# Sequence edits in a minibinder against an Escherichia coli adhesin biosynthesis transcription regulatory family protein

Target sequence: MKLIIWFGDSQLNQSKVNIGSLFPGCVLEKHFWLLIEFSGMHSEKVINALREHLVSGHCRKDVCEKYNVSQGYFSSALIRIQRLSQLISNMVCYYIPSGTESTEKMQ

Starting binder: SSPEEVENLLVAVARYAGRPSVDPGEERYARREFRRELRRMGVDPDREDRRLDRAVRAFREANQ

All structures, and all judgments of whether an edit strengthens, weakens or preserves binding, are computed rather than measured.

## 1. N8F and S21D

Binder Asn8, in helix 1, hydrogen-bonds to target Asn18, and binder Ser21, in the following loop, to target Asp62. The variant has much lower predicted affinity than the starting binder, which remains the working design. No reliable binding mode emerges. Phenylalanine cannot keep the side-chain hydrogen bond, and an aspartate would face a like charge on Asp62, so either edit could be responsible.

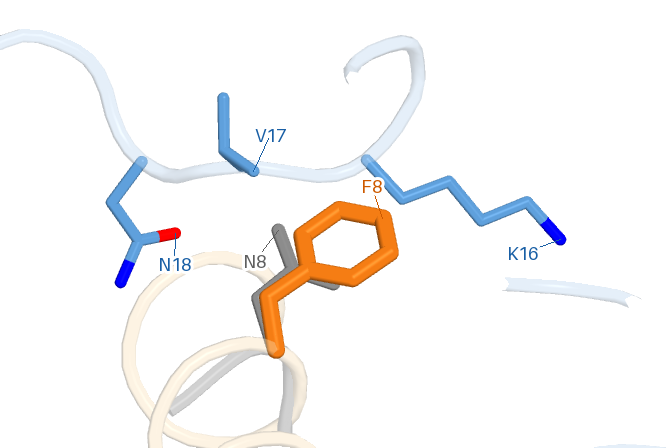
N8F near target Lys16, Val17 and Asn18, overlaid on the earlier pose, with the old side chain gray, the new one orange and target residues blue. In every panel, a dashed line is a polar contact in that particular model; the text counts only contacts that most of the models share.

## 2. R19Q and E26D

Binder Arg19, in the loop, hydrogen-bonds to the backbone of target Ser56 and Gly57 and lies against Gly57 and His58. Binder Glu26, in helix 2, contacts target Cys59 and forms a salt bridge with Arg60. So edited, the binder is expected to bind far less strongly, and its placement is uncertain. Aspartate keeps the charge but may be too short for the salt bridge; the loss of Arg19 could also matter.

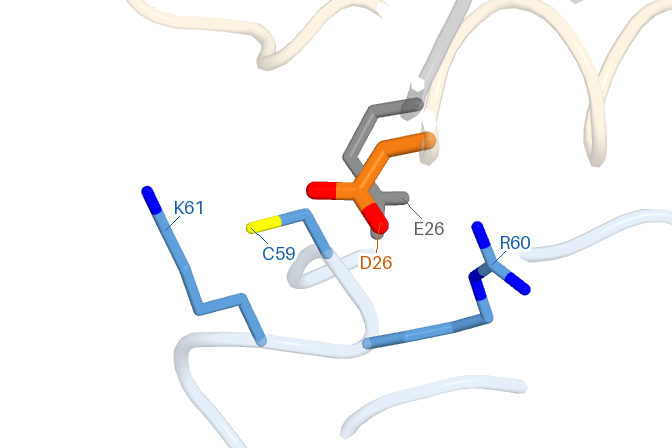
E26D near target Cys59, Arg60 and Lys61, overlaid on the earlier pose.

## 3. R19Q and A55Q

Binder Arg19 lies along target Ser56 to His58, while binder Ala55, in helix 3, has no lasting contact. Predicted affinity improves, and this variant becomes the working design.

Gln19 hydrogen-bonds to the backbone of target Gly57 and Cys59 and rests on His58, whereas Gln55 only grazes target Leu3. Binder Val22 now reaches Cys59, although binder Tyr16 loses contact with target Phe23 and Gly57, and binder Asp23 loses its salt bridge to Lys61. An amide can both donate and accept hydrogen bonds, which may suit this stretch of backbone, but neither edit is isolated. Since R19Q is tolerated here, E26D is the likelier liability in variant 2.

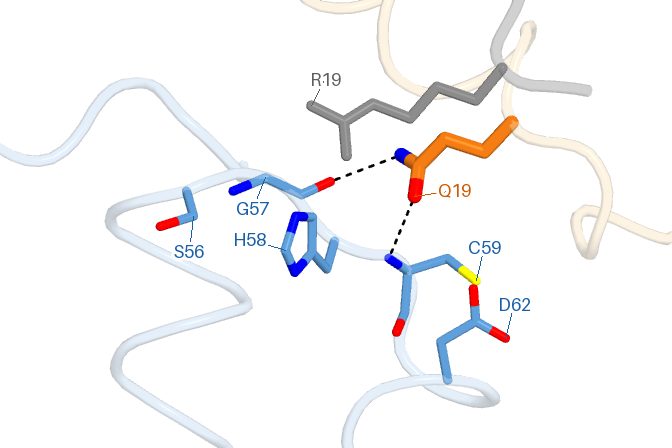
R19Q beside target Ser56 to Cys59 and Asp62.

## 4. Q19S and V22I

Binder Gln19 and Val22 both meet target Cys59, by hydrogen bonding and packing respectively. Modelled affinity is far below that of the working design, and the complex is not placed with confidence. Serine probably cannot span the distance to the target backbone, and isoleucine may crowd the loop.

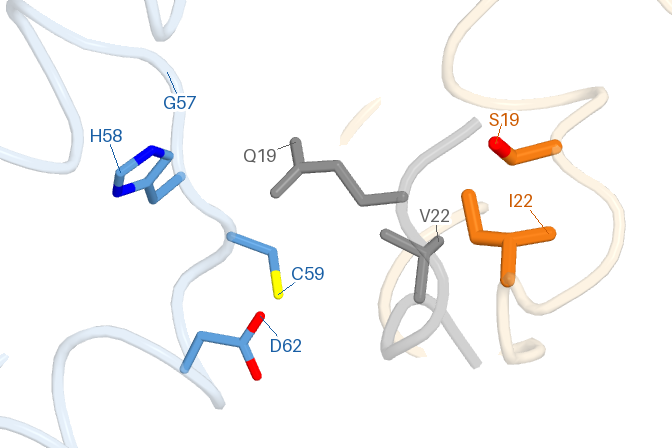
Q19S and V22I near target Gly57 to Cys59 and Asp62, overlaid on the earlier pose.

## 5. E5Q, Q19H and V22Y

Binder Glu5, in helix 1, contacts target Asn18, with a backbone hydrogen bond; binder Gln19 and Val22 engage the target loop around Cys59. With these edits, the binder is predicted to bind much less strongly. The model is too uncertain to assign contacts, but two rigid rings may fit poorly where a flexible amide and a small branched side chain sit.

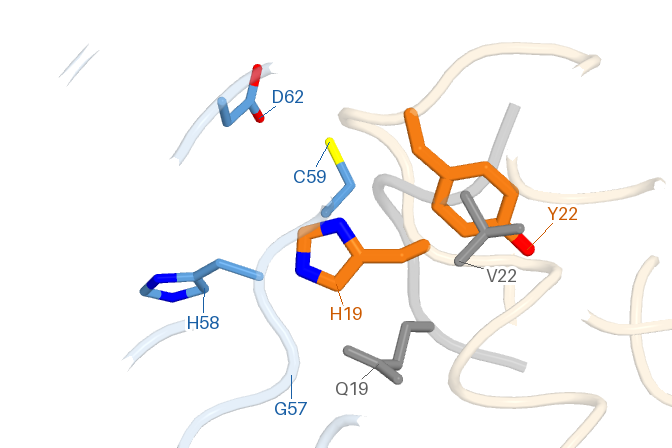
Q19H and V22Y near target Gly57 to Cys59 and Asp62.

## 6. Q19L, Y29E and Q55F

Binder Gln19 bonds to the target backbone, and binder Gln55 brushes target Leu3. Binder Tyr29, in helix 2, hydrogen-bonds to target His53 and lies against His53, Arg60 and Leu78. Computed affinity worsens sharply, with no dependable arrangement of the chains. Leucine has no polar group to replace the amide, and glutamate, though complementary in charge to Arg60, lacks tyrosine's broad packing surface. Either loss could contribute.

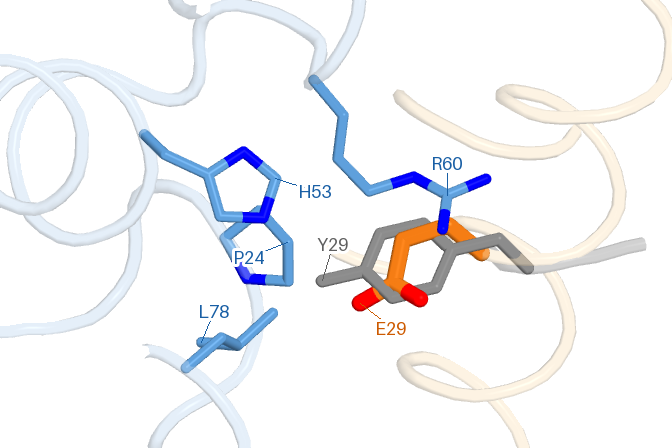
Y29E near target Pro24, His53, Arg60 and Leu78, overlaid on the earlier pose.

## 7. E4L and Q19N

Binder Glu4, in helix 1, makes only glancing contact with target Lys16; binder Gln19 bonds to target Gly57 and Cys59. The variant has much lower predicted affinity than the working design and no well-defined pose. Asparagine keeps the amide on a chain one carbon shorter, which suggests that reach matters, although E4L may share the cost.

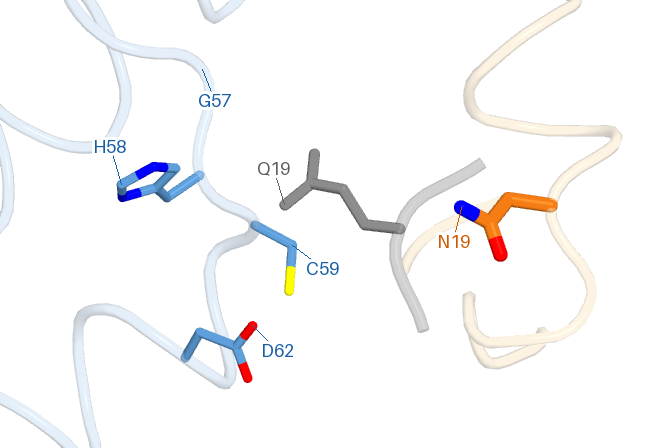
Q19N near target Gly57 to Cys59 and Asp62, overlaid on the earlier pose.

## 8. E4N, E7D and R40A

Binder Glu4 skims target Lys16, and binder Glu7 has no regular partner. Binder Arg40, in helix 2, hydrogen-bonds to the backbone of target Ile19 and rests on Gly20. The edited binder is expected to bind less strongly. None of the new residues holds a contact. Losing arginine's long reach to the target backbone is the most evident explanation, though asparagine and aspartate may also weaken helix 1.

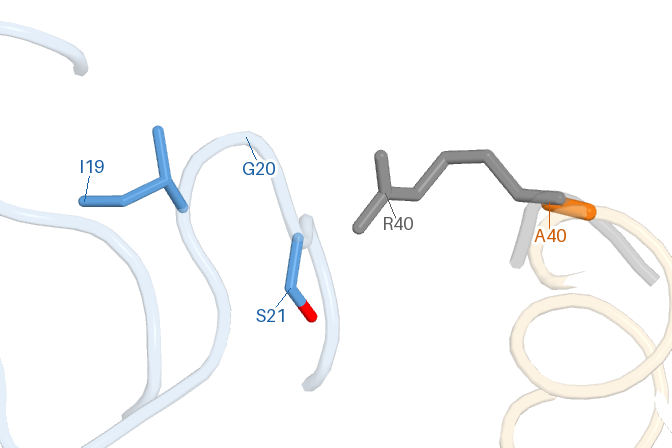
R40A near target Ile19, Gly20 and Ser21.

## 9. N8Y, Q55Y and F59W

Binder Asn8 lies against target Lys16 and hydrogen-bonds to its backbone and to Asn18. In helix 3, binder Gln55 scarcely reaches target Leu3, and Phe59 has no persistent contact. Predicted affinity improves, and all three edits enter the working design.

Tyr8 hydrogen-bonds to the backbone of target Val17 and packs against Val17, Ile19 and Cys26, while binder Glu5 moves from target Asn18 to Ile19. Tyr55 and Trp59 both settle against target Phe7. The rings plausibly help by covering nonpolar surface at both sites, but their contributions cannot be separated. Unlike the phenylalanine of variant 1, Tyr8 also offers a hydroxyl, although S21D clouds that comparison.

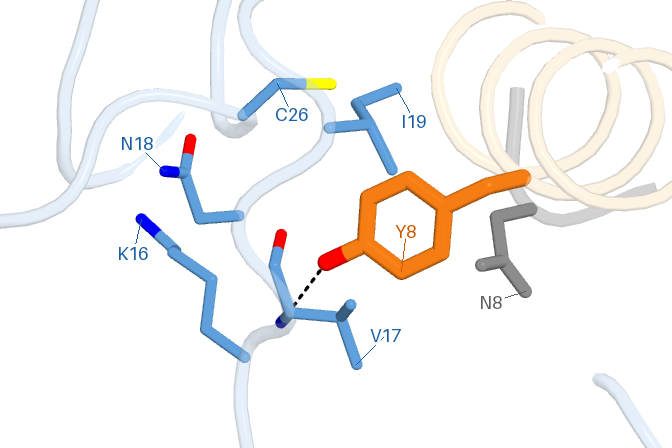
N8Y among target Lys16 to Ile19 and Cys26.

## 10. E7M and A58I

Binder Glu7 has no stable contact, and binder Ala58, in helix 3, sits against target Phe7. Modelled affinity is much lower than for the working design.

Met7 just brushes target Trp6 and Phe7, and Ile58 loses the alanine's contact. Binder Arg36 gains a hydrogen bond to target Gln82 and binder Glu37 meets Phe23, but Tyr8 parts from target Ile19 and Arg40 loses its bond to the Gly20 backbone. Close packing on Phe7 may require a small residue at position 58, though these contacts do not fully explain the size of the drop.

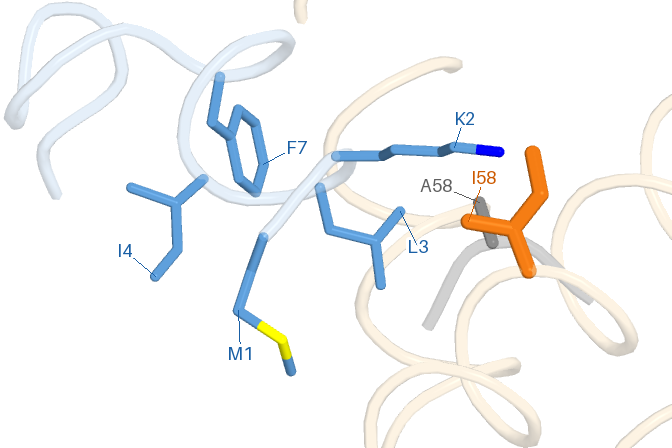
A58I near target Met1 to Ile4 and Phe7.

## 11. R40Y and A62I

Binder Arg40 hydrogen-bonds to the backbone of target Gly20, while binder Ala62, in helix 3, has no steady partner. This binder is predicted to bind far less strongly.

The pose shifts: Tyr40 lies against target Asn18, and Ile62 still finds no partner. Binder Glu5 and Tyr8 leave target Ile19, and binder Tyr29 leaves Leu78. Together with variant 8, this suggests that the arginine's backbone hydrogen bond helps seat the binder.

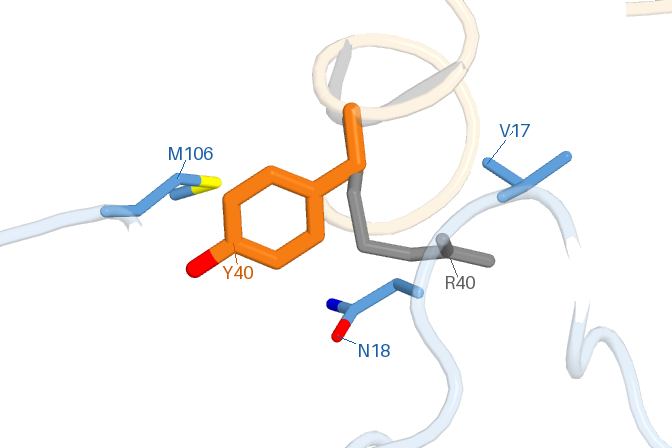
R40Y near target Val17, Asn18 and Met106, with the old binder overlaid on the new pose.

## 12. E26Q and E37V

Binder Glu26 pairs with target Arg60 through a salt bridge, packing and a bond to its backbone. Binder Glu37, also in helix 2, touches and hydrogen-bonds to target Ser21. Computed affinity worsens greatly, and the binding mode is unresolved. Glutamine keeps the length but not the charge, and valine has no side-chain hydrogen bond to offer. With variant 2, this hints that position 26 needs both charge and reach.

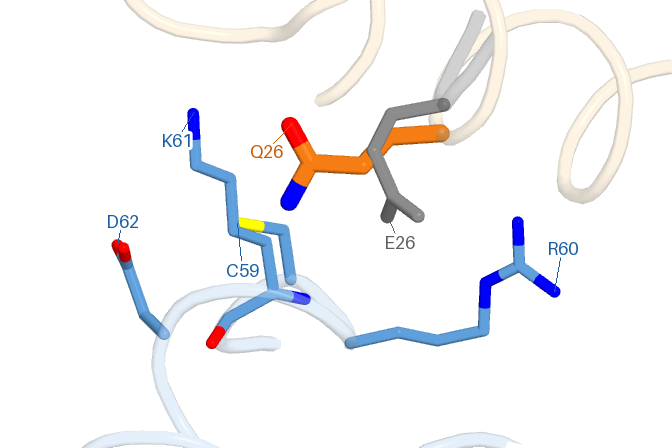
E26Q near target Cys59 to Asp62, overlaid on the earlier pose.

## 13. E33L and E37A

Binder Glu33, in helix 2, rests on target Phe23 and hydrogen-bonds to Gln82; binder Glu37 bonds to target Ser21. The variant has far lower predicted affinity than the working design.

The binder repositions, with Leu33 against target Phe23 and Pro24 and Ala37 grazing Asn18 and Ser21. Binder Glu26 gains a bond to the target Lys61 backbone, and Arg40 trades target Gly20 for Gln86, while Glu5 and Tyr8 lose target Ile19. Extra nonpolar packing apparently cannot replace the glutamates' hydrogen bonds.

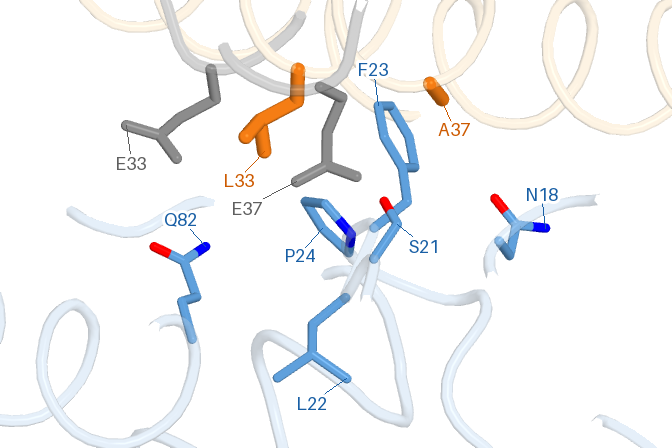
E33L and E37A near target Asn18, Ser21 to Pro24 and Gln82.

## 14. S21G and E48Y

Binder Ser21 hydrogen-bonds to target Asp62, and binder Glu48, in helix 3, has no consistent contact. With these edits, binding is expected to be much weaker, and no trustworthy pose results. Glycine removes the hydroxyl and may loosen the loop. Like variant 1, this is consistent with Asp62 favoring a hydrogen-bond donor opposite it.

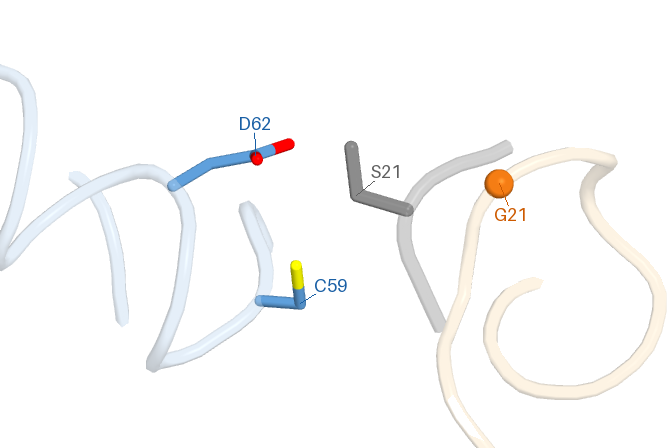
S21G near target Cys59 and Asp62, overlaid on the earlier pose.

## 15. E26D, Y29F and E33G

Along helix 2, binder Glu26, Tyr29 and Glu33 make polar contacts with target Arg60, His53 and Gln82, respectively. Predicted affinity worsens steeply, leaving the binder's position uncertain. The edits shorten an acid, remove a hydroxyl and put a helix-weakening glycine mid-helix, so several causes are plausible.

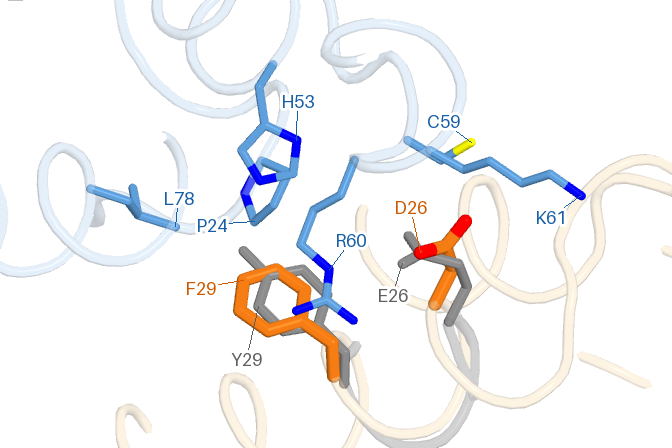
Y29F and E26D near target Pro24, His53, Cys59 to Lys61 and Leu78, overlaid on the earlier pose.

## 16. Y8A and Y16F

Binder Tyr8 covers target Val17, Ile19 and Cys26 and bonds to the Val17 backbone. Binder Tyr16, also in helix 1, lies against target Pro24, His53 and Cys59 and hydrogen-bonds to the Arg60 backbone. Modelled affinity is far below the working design's, without a credible docked arrangement. Alanine gives up an entire ring and phenylalanine only a hydroxyl, and either may be costly.

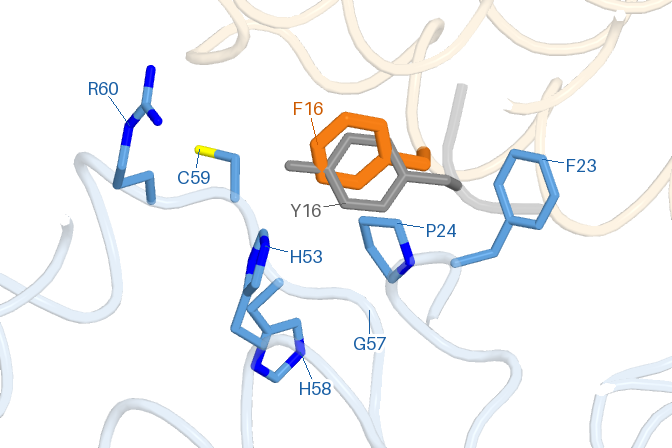
Y16F near target Phe23, Pro24, His53 and Gly57 to Arg60.

## 17. E5I, Y16M and A62I

Binder Glu5 touches target Ile19, binder Tyr16 sits among target Pro24, His53, Cys59 and Arg60, and binder Ala62 has no fixed partner. The edited binder is predicted to bind much less strongly, and its contacts cannot be assigned. Methionine, like phenylalanine, lacks the hydroxyl that presumably bonds to Arg60. However, A62I also appears in variant 11 and could carry its own penalty.

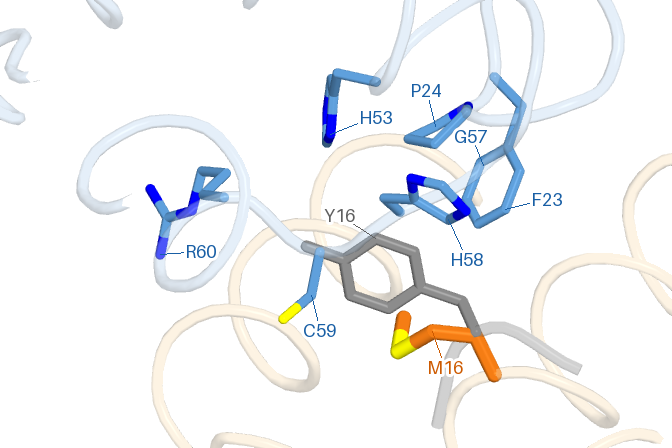
Y16M near target Phe23, Pro24, His53 and Gly57 to Arg60, overlaid on the earlier pose.

## 18. Q19N, Y55H and A62G

Binder Gln19 bonds to target Gly57 and Cys59, binder Tyr55 rests on target Phe7, and binder Ala62 makes no lasting contact. Computed affinity worsens substantially, and no reliable complex emerges. Asparagine may again fall short, histidine offers Phe7 a smaller and more polar ring, and glycine may fray helix 3.

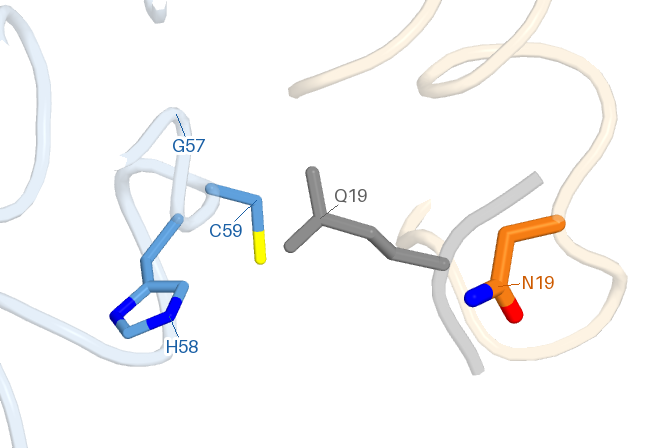
Q19N near target Gly57 to Cys59, overlaid on the earlier pose.

## Final design and what the predictions favor

The best design is variant 9, which carries N8Y, R19Q, A55Y (by way of glutamine) and F59W. Its interface is modelled with confidence, and its predicted affinity is far above that of the starting binder.

Final binder: SSPEEVEYLLVAVARYAGQPSVDPGEERYARREFRRELRRMGVDPDREDRRLDRYVRAWREANQ

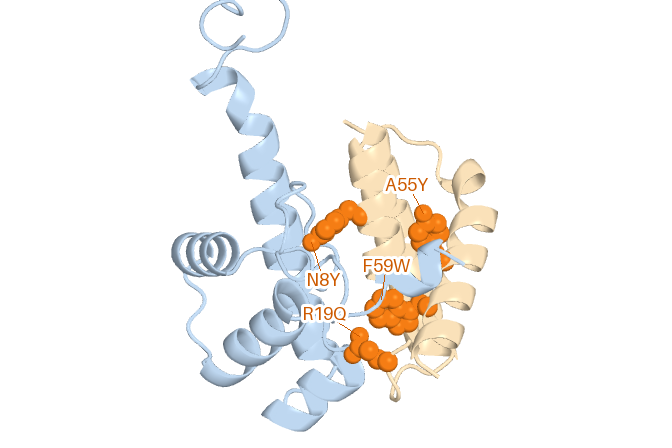
The final complex, with the target pale blue, the binder pale orange and side chains that differ from the start as orange spheres.

Because every variant combines edits, preferences at individual positions are inferences. The predictions favor nonpolar cover for two target phenylalanines: binder Leu9, Ala12 and Val13 on Phe23, and binder Val11, Tyr55, Ala58 and Trp59 on Phe7, with position 58 kept small. They favor tyrosine at binder positions 8, 16 and 29, where each packs and also hydrogen-bonds, to target Val17, Arg60 and His53 respectively.

The polar contacts appear to need the right length as well as the right chemistry. The favored pairings are binder Gln19 with the target Gly57 and Cys59 backbone, Ser21 with target Asp62, Glu26 with target Arg60, Glu33 with target Gln82, Glu37 with target Ser21, and Arg40 with the target Gly20 backbone. The predictions disfavor shortening these side chains or making them nonpolar, placing an acid opposite target Asp62, enlarging binder Val22, and stripping the hydroxyls from the tyrosines at positions 8, 16 and 29.